The starting design is an antibody Fv set against a largely helical face of D-dopachrome decarboxylase from Branchiostoma floridae.

Target: MKWNSFPMSLWHVGRSLSLAGVLQCRPFSICKPARMPIVHIKTNLTQDQISDDFIKDTVKMVSGQVGKAESRVVVHVDAGQRMYLAGFDPFLLFEISDIGTLEQEADREKYTKAFFDFRVSQKLPVKYERIEVVFHRLPANEVGQKGTLRSNIVI

Starting Fv: VH: EVKLEESGGGLVQAGGSMKLSCVASGFTSGFISDNWVRQSPEKGLEWVAEIKDKYSRYATHYAESVKGRFSISRDDSRSTVYLQMNNLRAEDTGIYYCTRTRIKGLEYYSYWGQGTSVTVSS VL: DIVLTQSPASLAVSPGQRATISCRPSESLDQYGYILFNWFQQKPGQPPKLLIYAESNRASGVPARFTGSGSGTDFSLNIHPMEEDDIAMYFCQQDVKLPITFGGGTKLEIK

Modelled complex:
């Protein structure tokens, strides 16, 4: 039922039907669907202010928060963007998209705190009030994977 | 409760080497950074080195005055932080504190050990 | 490097009165927003102890008579009312930009 904070997607699918997208289910554990969080970071901070290490650190932080393997986490950074909120001062938008991990308000609050802590730990020059976190809860039938819809790759 | 305990200090000749240890006990969560900070009458409090946790891939940073001579490392299995000091100079003399900073829920925590004395004789 | 200029170097205050310690960074810190600009207390023979973090937040167990304020290039620690237990050295610190730096310290005494 509960996953470690480190990414450990445990994928187990029994072979039975001709249904497309059958997940492999191991006999000794509860089958868990694959999760692929996408983290999209949009900012008017410059490319020089956003390092490859920042991207890798984002992968590790998100992996720890949602309990998925680092290899499953996608990070996309749009630095140097034209952004306006009462002026052109630095602004930082985190968008996280995922299947199944964003449903509970308590989890979204926990993730929000982690993103804000992350900004502080990374020493980014963005004021607290100019950071936003947006959650995109995705249904499996709106995500394509392995040549089909994710809803066809199930428990 | 986080508790930090340094050891390994003492008297050393200029050009010599010394390794400091810091044993950290107590559970911590959030973003963790382990540091060495030294204190002397001449320079006051001076940050020396940092090693971050696994979520920041154990990244290390050094004060310019020690870069290339000092090396910070961490052994999570022993809950211990090390500072390897090479080519020591008189200006490296001071009390060396092991510190842990923690960021969680926008709260900041700063834990300090009692310090270990390092004297570099010329 | 961000140099923190702390003043005064020494301050004597009567019990019950107000002690004010100033710390001025060599550059404005306003661009960072939520800023790890911190204050430490150090009693003789002891390591520094965190009093105030992020400009104005008291660390756990710190009495309400300690207040931090400021922004940009002008930060202060205020102690009111002054008590004998407050005799110590006080240091400001910035943990905003590497290298982490400290002020030169203020010795606070009872007048």

Binder residues are marked VH or VL and numbered sequentially along each chain; unmarked residues are the target's. All structures are modelled, and binding effects are predicted from those models rather than measured.

VH R57 forms salt bridges with D53 and D57 on one helix, while VH F31 lies between M61 and the helix bearing D117 to S121. CDR-H3 sits along that second helix, and VH K52 hydrogen-bonds to the backbone of S121. The light chain covers R119, V120 and the following loop. This design is the first template, the running best from which each mutant is made and against which it is judged.

The first mutant is VH K54->Q + VL D30->W + VL D95->Q. VH K54 grazes K60, VL D30 grazes K127, and VL D95 forms a salt bridge with K123. The predicted effect is strongly negative. No reliable pose emerges, but glutamine cannot keep the charge pairing with K123, a plausible cost.

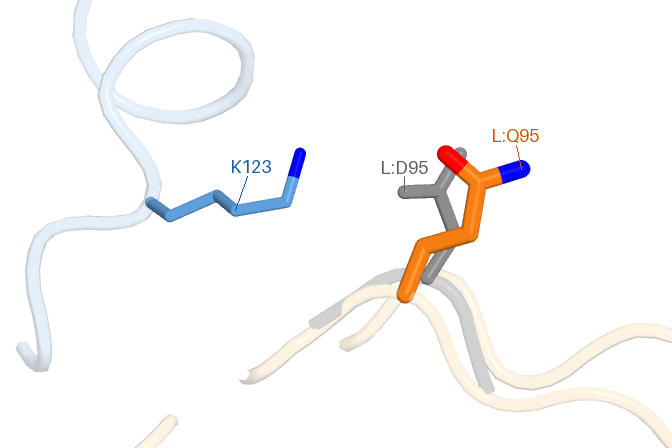
VL D95->Q by K123, overlaid on the template's pose, with the old side chain gray, the new one orange and target residues blue. Throughout, dashed lines are the polar contacts of just the one model drawn; the discussion ignores those that don't recur across predictions.

VH G105->L + VH L106->V + VL G33->A changes two CDR-H3 residues whose backbones hydrogen-bond to D117. VH L106 also rests on F116 and Y128, while VL G33 skims K127 and Y128. The mutant is inferior by the score. Its placement is uncertain, though the shorter valine may reach F116 less well.

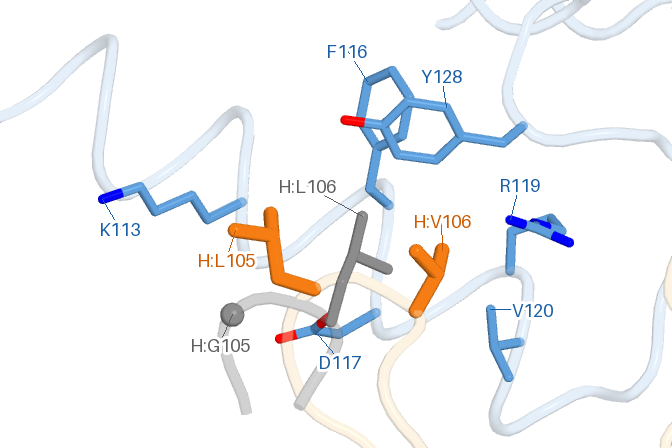
VH L106->V and VH G105->L near F116, D117 and Y128.

In VH I103->V + VL Y34->D + VL D95->G, the isoleucine lies against D117, V120 and S121. The tyrosine covers V120 and Y128 and bonds to R119 through its backbone, and the aspartate pairs with K123. The set is predicted to be very harmful. With no dependable model, the suspects are thinner nonpolar cover on V120 and the missing salt bridge.

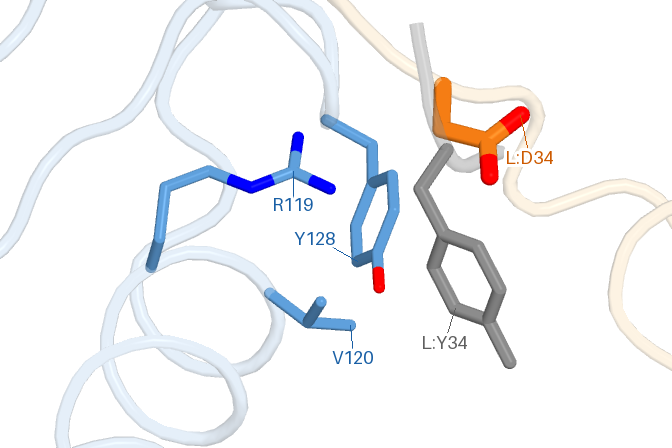
VL Y34->D near R119, V120 and Y128, overlaid on the template's pose.

VH Y55->R + VH I103->K + VL Y32->R adds three positive charges. VH Y55 brushes D57, K60 and G64, VH I103 covers V120, and VL Y32 meets P125 and makes a backbone hydrogen bond to R119. By the score it is far inferior. The pose is unresolved, but cations may suit neither V120 nor the basic K60 and R119.

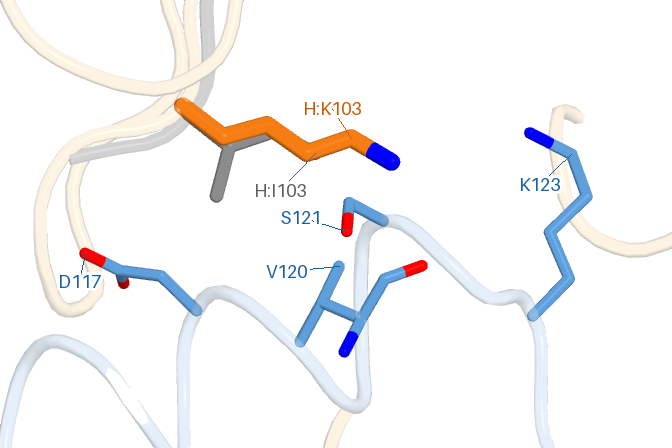
VH I103->K near D117, V120 and S121, overlaid on the template's pose.

Next comes VH S56->K + VH R57->Y + VL V96->T. The arginine lies along K56 and K60 and pairs with D53 and D57; the serine just reaches D57 and Q122, and the valine K123. The predicted effect is large and negative. No trustworthy pose results, and losing both salt bridges is the likeliest cause.

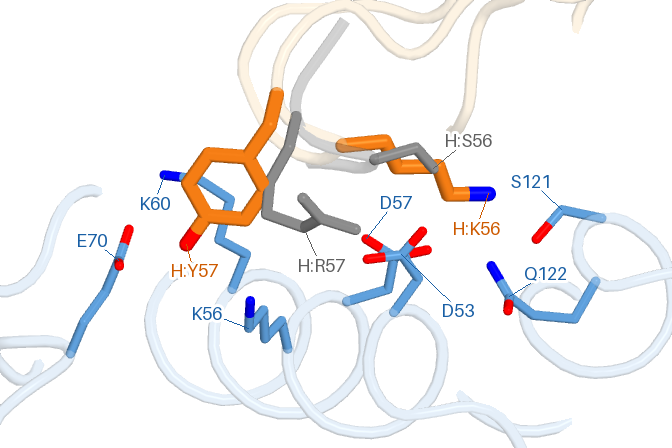
VH R57->Y and VH S56->K near D53, K56, D57 and K60, overlaid on the template's pose.

VH F31->Y + VH S56->A + VH G105->T alters the ring seated among M61, D117, F118 and S121, along with the peripheral serine and the glycine bonded to D117. This is predicted to do great harm. The complex is not modelled with confidence, though a hydroxyl may fit poorly beside M61 and F118.

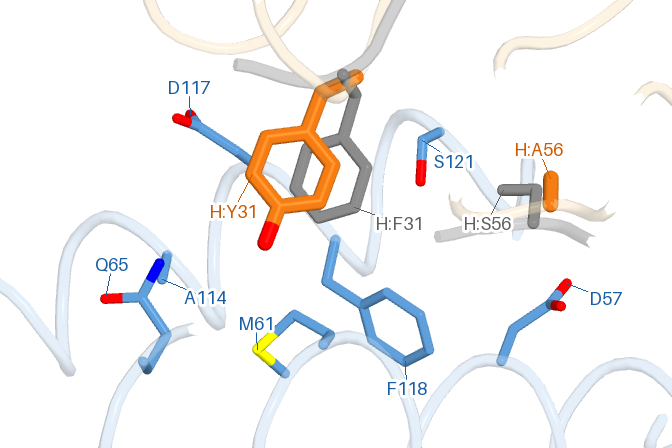
VH F31->Y and VH S56->A near D57, M61, F118 and S121.

VH K52->N + VH R57->K + VH L106->W replaces the partners of the S121 backbone, the D53 and D57 pair, and F116 and Y128, respectively. The result is much inferior by the score, with no settled pose. Asparagine may be too short, lysine less able to span two aspartates, or tryptophan too bulky.

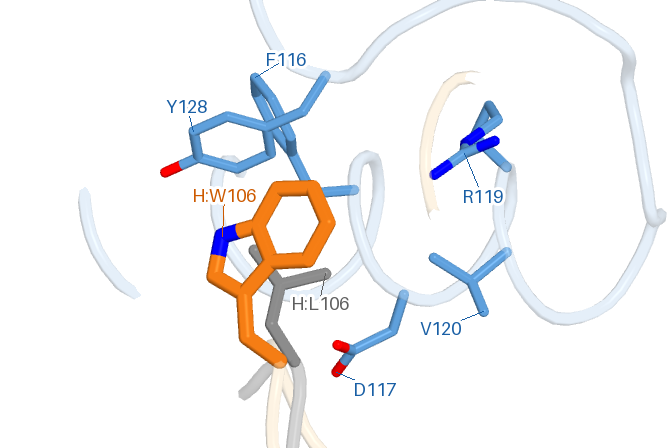
VH L106->W near F116, D117 and Y128, overlaid on the template's pose.

In VH R102->I + VH G105->D + VL Y32->M, the arginine has no lasting target contact, the glycine bonds to D117, and the tyrosine engages R119 and P125. The predicted effect is positive, and this mutant becomes the template. VH D105 keeps the backbone bond and reaches K113, whose charge may offset repulsion from nearby D117. Neither VH I102 nor VL M32 holds a steady contact, so the source of the gain is uncertain.

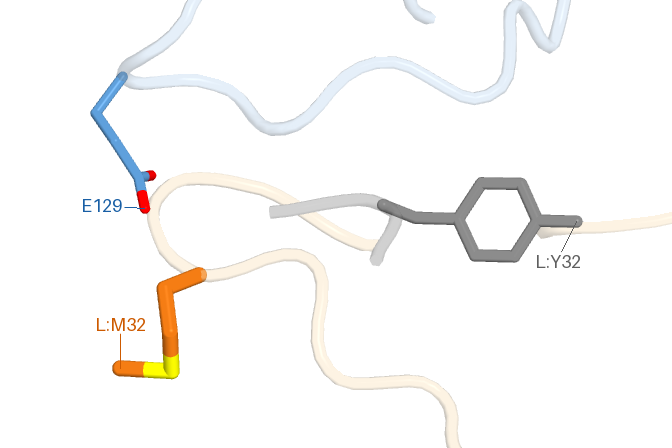
VL Y32->M with the target's E129, the old binder overlaid on the new pose.

VL Q31->N + VL Y34->L + VL V96->T changes light touches on P125 and K123, plus the tyrosine at R119, V120 and Y128. It is superior by the score, and all three substitutions carry forward. VL L34 lies against R119 and K123, perhaps fitting their aliphatic stems, and VH L106 gains contact with K113. VL N31 has no steady partner, and VL T96 still grazes K123.

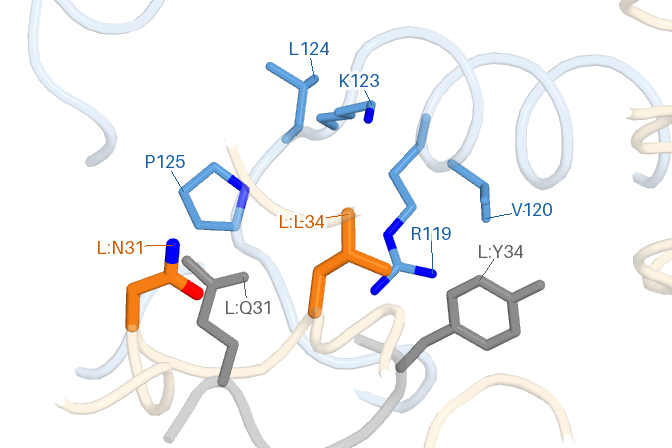
VL Y34->L and VL Q31->N near R119, V120, K123 and P125, the old binder overlaid on the new pose.

VH F31->Y + VL M32->F + VL L34->I revisits the ring between the helices, the methionine that now skims P125 and V126, and the leucine on R119 and K123. The combination is predicted to be very harmful. VL F32 gains contacts with P90 and P125 to K127, and VL I34 adds V120. However, VH Y31 loses M61, VH K52 loses S121, VH Y55 loses K60 and VH L106 loses K113. The light chain's gains may come at the expense of heavy-chain seating.

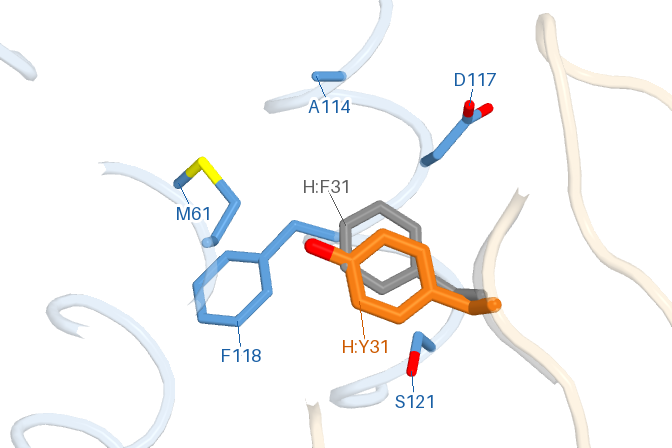
VH F31->Y near M61, D117, F118 and S121.

VH R57->W + VH I103->F puts aromatic rings in place of the arginine bridging D53 and D57 and the isoleucine on D117, V120 and S121. The predicted effect is sharply negative. Tryptophan keeps only K56 and K60, and phenylalanine loses D117. Added bulk apparently cannot replace charge pairing and a close fit.

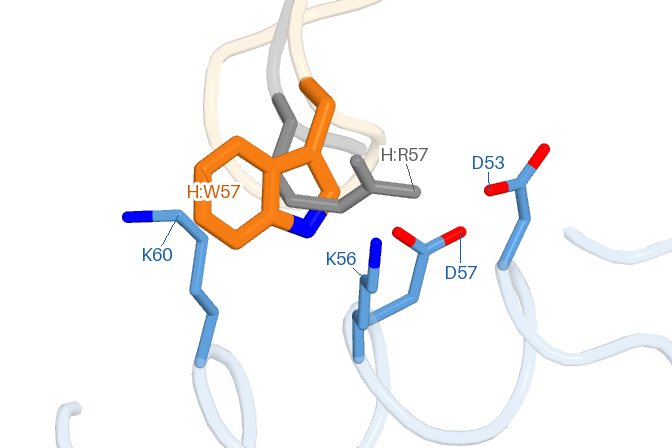
VH R57->W near D53, K56, D57 and K60.

In VH Y55->T + VH L106->P + VL G33->S, the tyrosine rests on K60 and M61, the leucine meets K113, F116 and D117, and the glycine skims R119, V126 and K127. The score marks it as far inferior. No pose is reliable, but proline lacks an amide hydrogen and could break the backbone bond to D117.

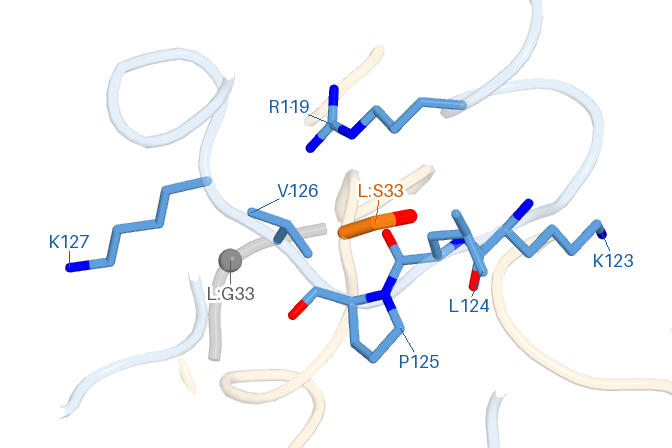
VL G33->S near R119, V126 and K127, overlaid on the template's pose.

VH I103->N + VL T96->Y changes the isoleucine over V120 and the threonine at the edge of K123. Considerable harm is predicted. The binder finds no convincing placement, possibly because a polar amide covers V120 poorly, though the larger tyrosine could also interfere.

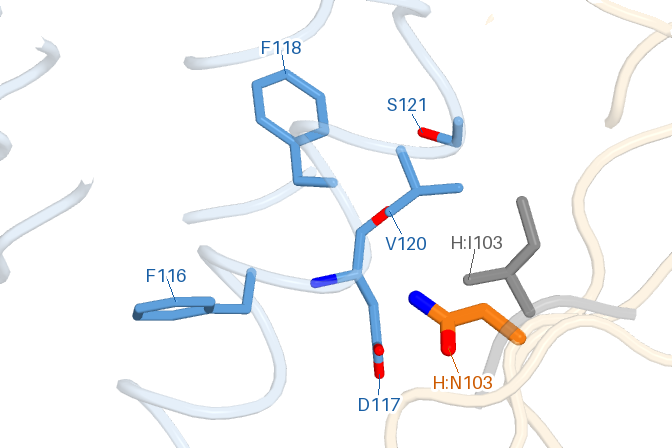
VH I103->N near D117, V120 and S121, overlaid on the template's pose.

VH L106->K + VL L34->Q + VL T96->D replaces the leucine on K113 and F116, the leucine on R119 and K123, and the threonine beside K123. It is greatly inferior by the score. VH K106 keeps the D117 bond and hydrogen-bonds to Y128, but leaves K113 and F116. VL Q34 makes only glancing contact, and VL D96 forms no salt bridge. Lost nonpolar packing probably outweighs the new bond.

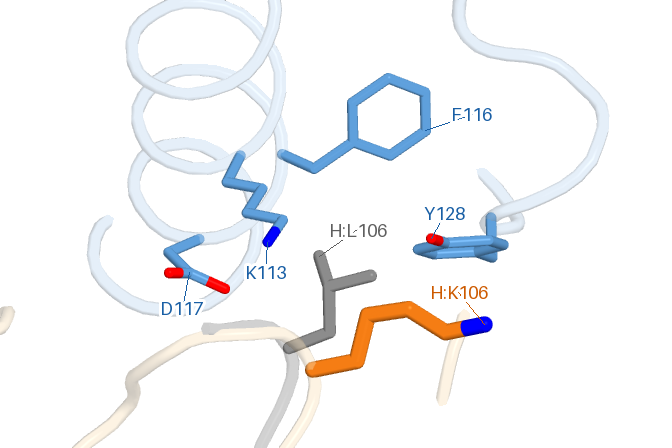
VH L106->K near K113, F116, D117 and Y128.

VH S56->D + VH I103->L + VL M32->S alters the isoleucine on D117, V120 and S121, and two fringe residues, near D57 and P125 respectively. The predicted effect is heavily negative, and the pose is uncertain. The new aspartate may repel D57, or leucine's different branching may fit the helix badly.

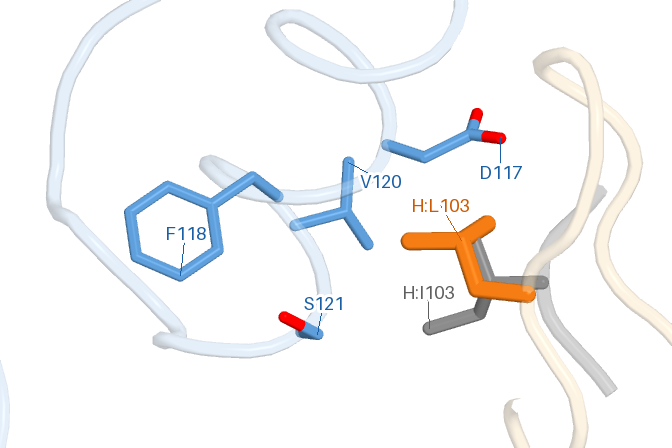
VH I103->L near D117, V120 and S121.

VH K54->S + VH Y55->I changes the lysine grazing K60 and the tyrosine lying on K60 and M61. The pair is predicted to be helpful and joins the template. VH I55 keeps M61 but leaves K60, which VH S54 still brushes. Removing a positive charge beside K60 while keeping nonpolar contact with M61 may explain the gain, although neither substitution is tested alone.

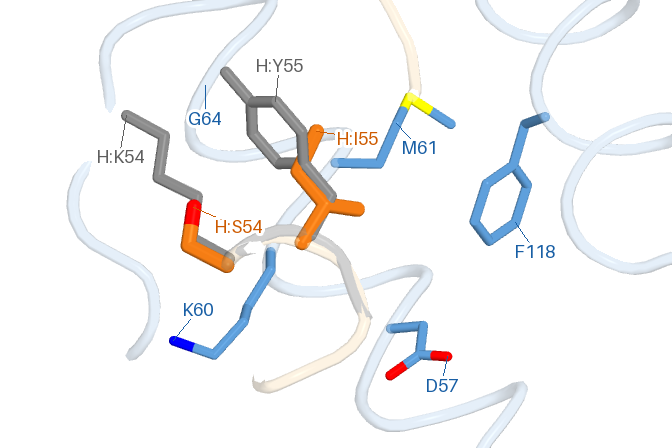
VH Y55->I and VH K54->S near D57, K60 and M61.

VH R57->K + VL G33->V + VL D95->W changes the partner of D53 and D57, the glycine skimming the target loop, and the partner of K123. The mutant is far inferior by the score. VH K57 pairs only with D57, and VL W95 touches K123 without a salt bridge. VL V33 gains P125 to K127, but VH K52 loses S121 and VL L36 loses V120. New loop contacts seem a poor trade for those lost.

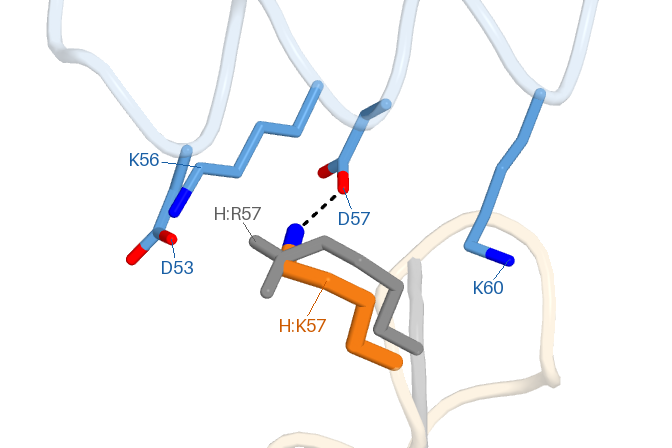
VH R57->K near D53, K56, D57 and K60.

The best design carries VH K54->S + VH Y55->I + VH R102->I + VH G105->D + VL Q31->N + VL Y32->M + VL Y34->L + VL V96->T. It is far superior to the start by the score, and its interface is modelled with confidence.

Final Fv: VH: EVKLEESGGGLVQAGGSMKLSCVASGFTSGFISDNWVRQSPEKGLEWVAEIKDSISRYATHYAESVKGRFSISRDDSRSTVYLQMNNLRAEDTGIYYCTRTIIKDLEYYSYWGQGTSVTVSS VL: DIVLTQSPASLAVSPGQRATISCRPSESLDNMGLILFNWFQQKPGQPPKLLIYAESNRASGVPARFTGSGSGTDFSLNIHPMEEDDIAMYFCQQDTKLPITFGGGTKLEIK

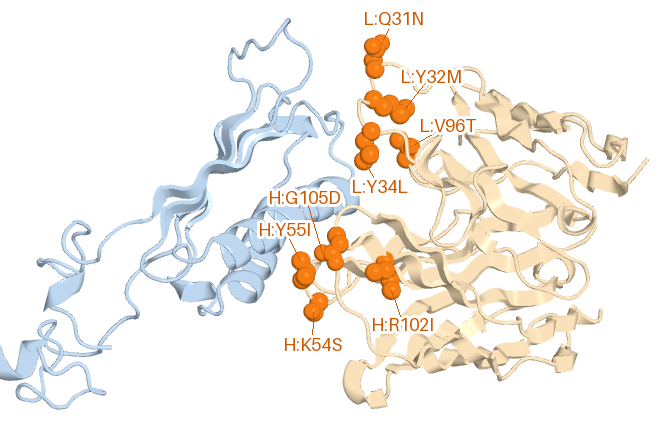
The whole final complex, with the target pale blue, the binder pale orange and side chains that differ from the start as orange spheres.

Since every mutant combines substitutions, preferences at single positions remain inferences. The predictions favor three polar anchors: arginine at VH 57 for D53 and D57, lysine at VH 52 for the S121 backbone, and aspartate at VL 95 for K123. They also favor backbone hydrogen bonds to D117 from VH 105 and 106, with aspartate accepted at VH 105.

Around these anchors, the target appears to want closely fitted nonpolar side chains: VH F31 on M61 and F118, VH I55 on M61, VH I103 and VL L36 on V120, VH L106 on K113 and F116, and VL L34 along R119, V120, K123 and L124. Every mutant that changes VH F31, I103 or L106 fares worse, even when the replacement is similar. The predictions argue against polar groups at these packing sites, extra positive charge near K60, and trading salt bridges for aromatic bulk or for more contact with the P125 to K127 loop.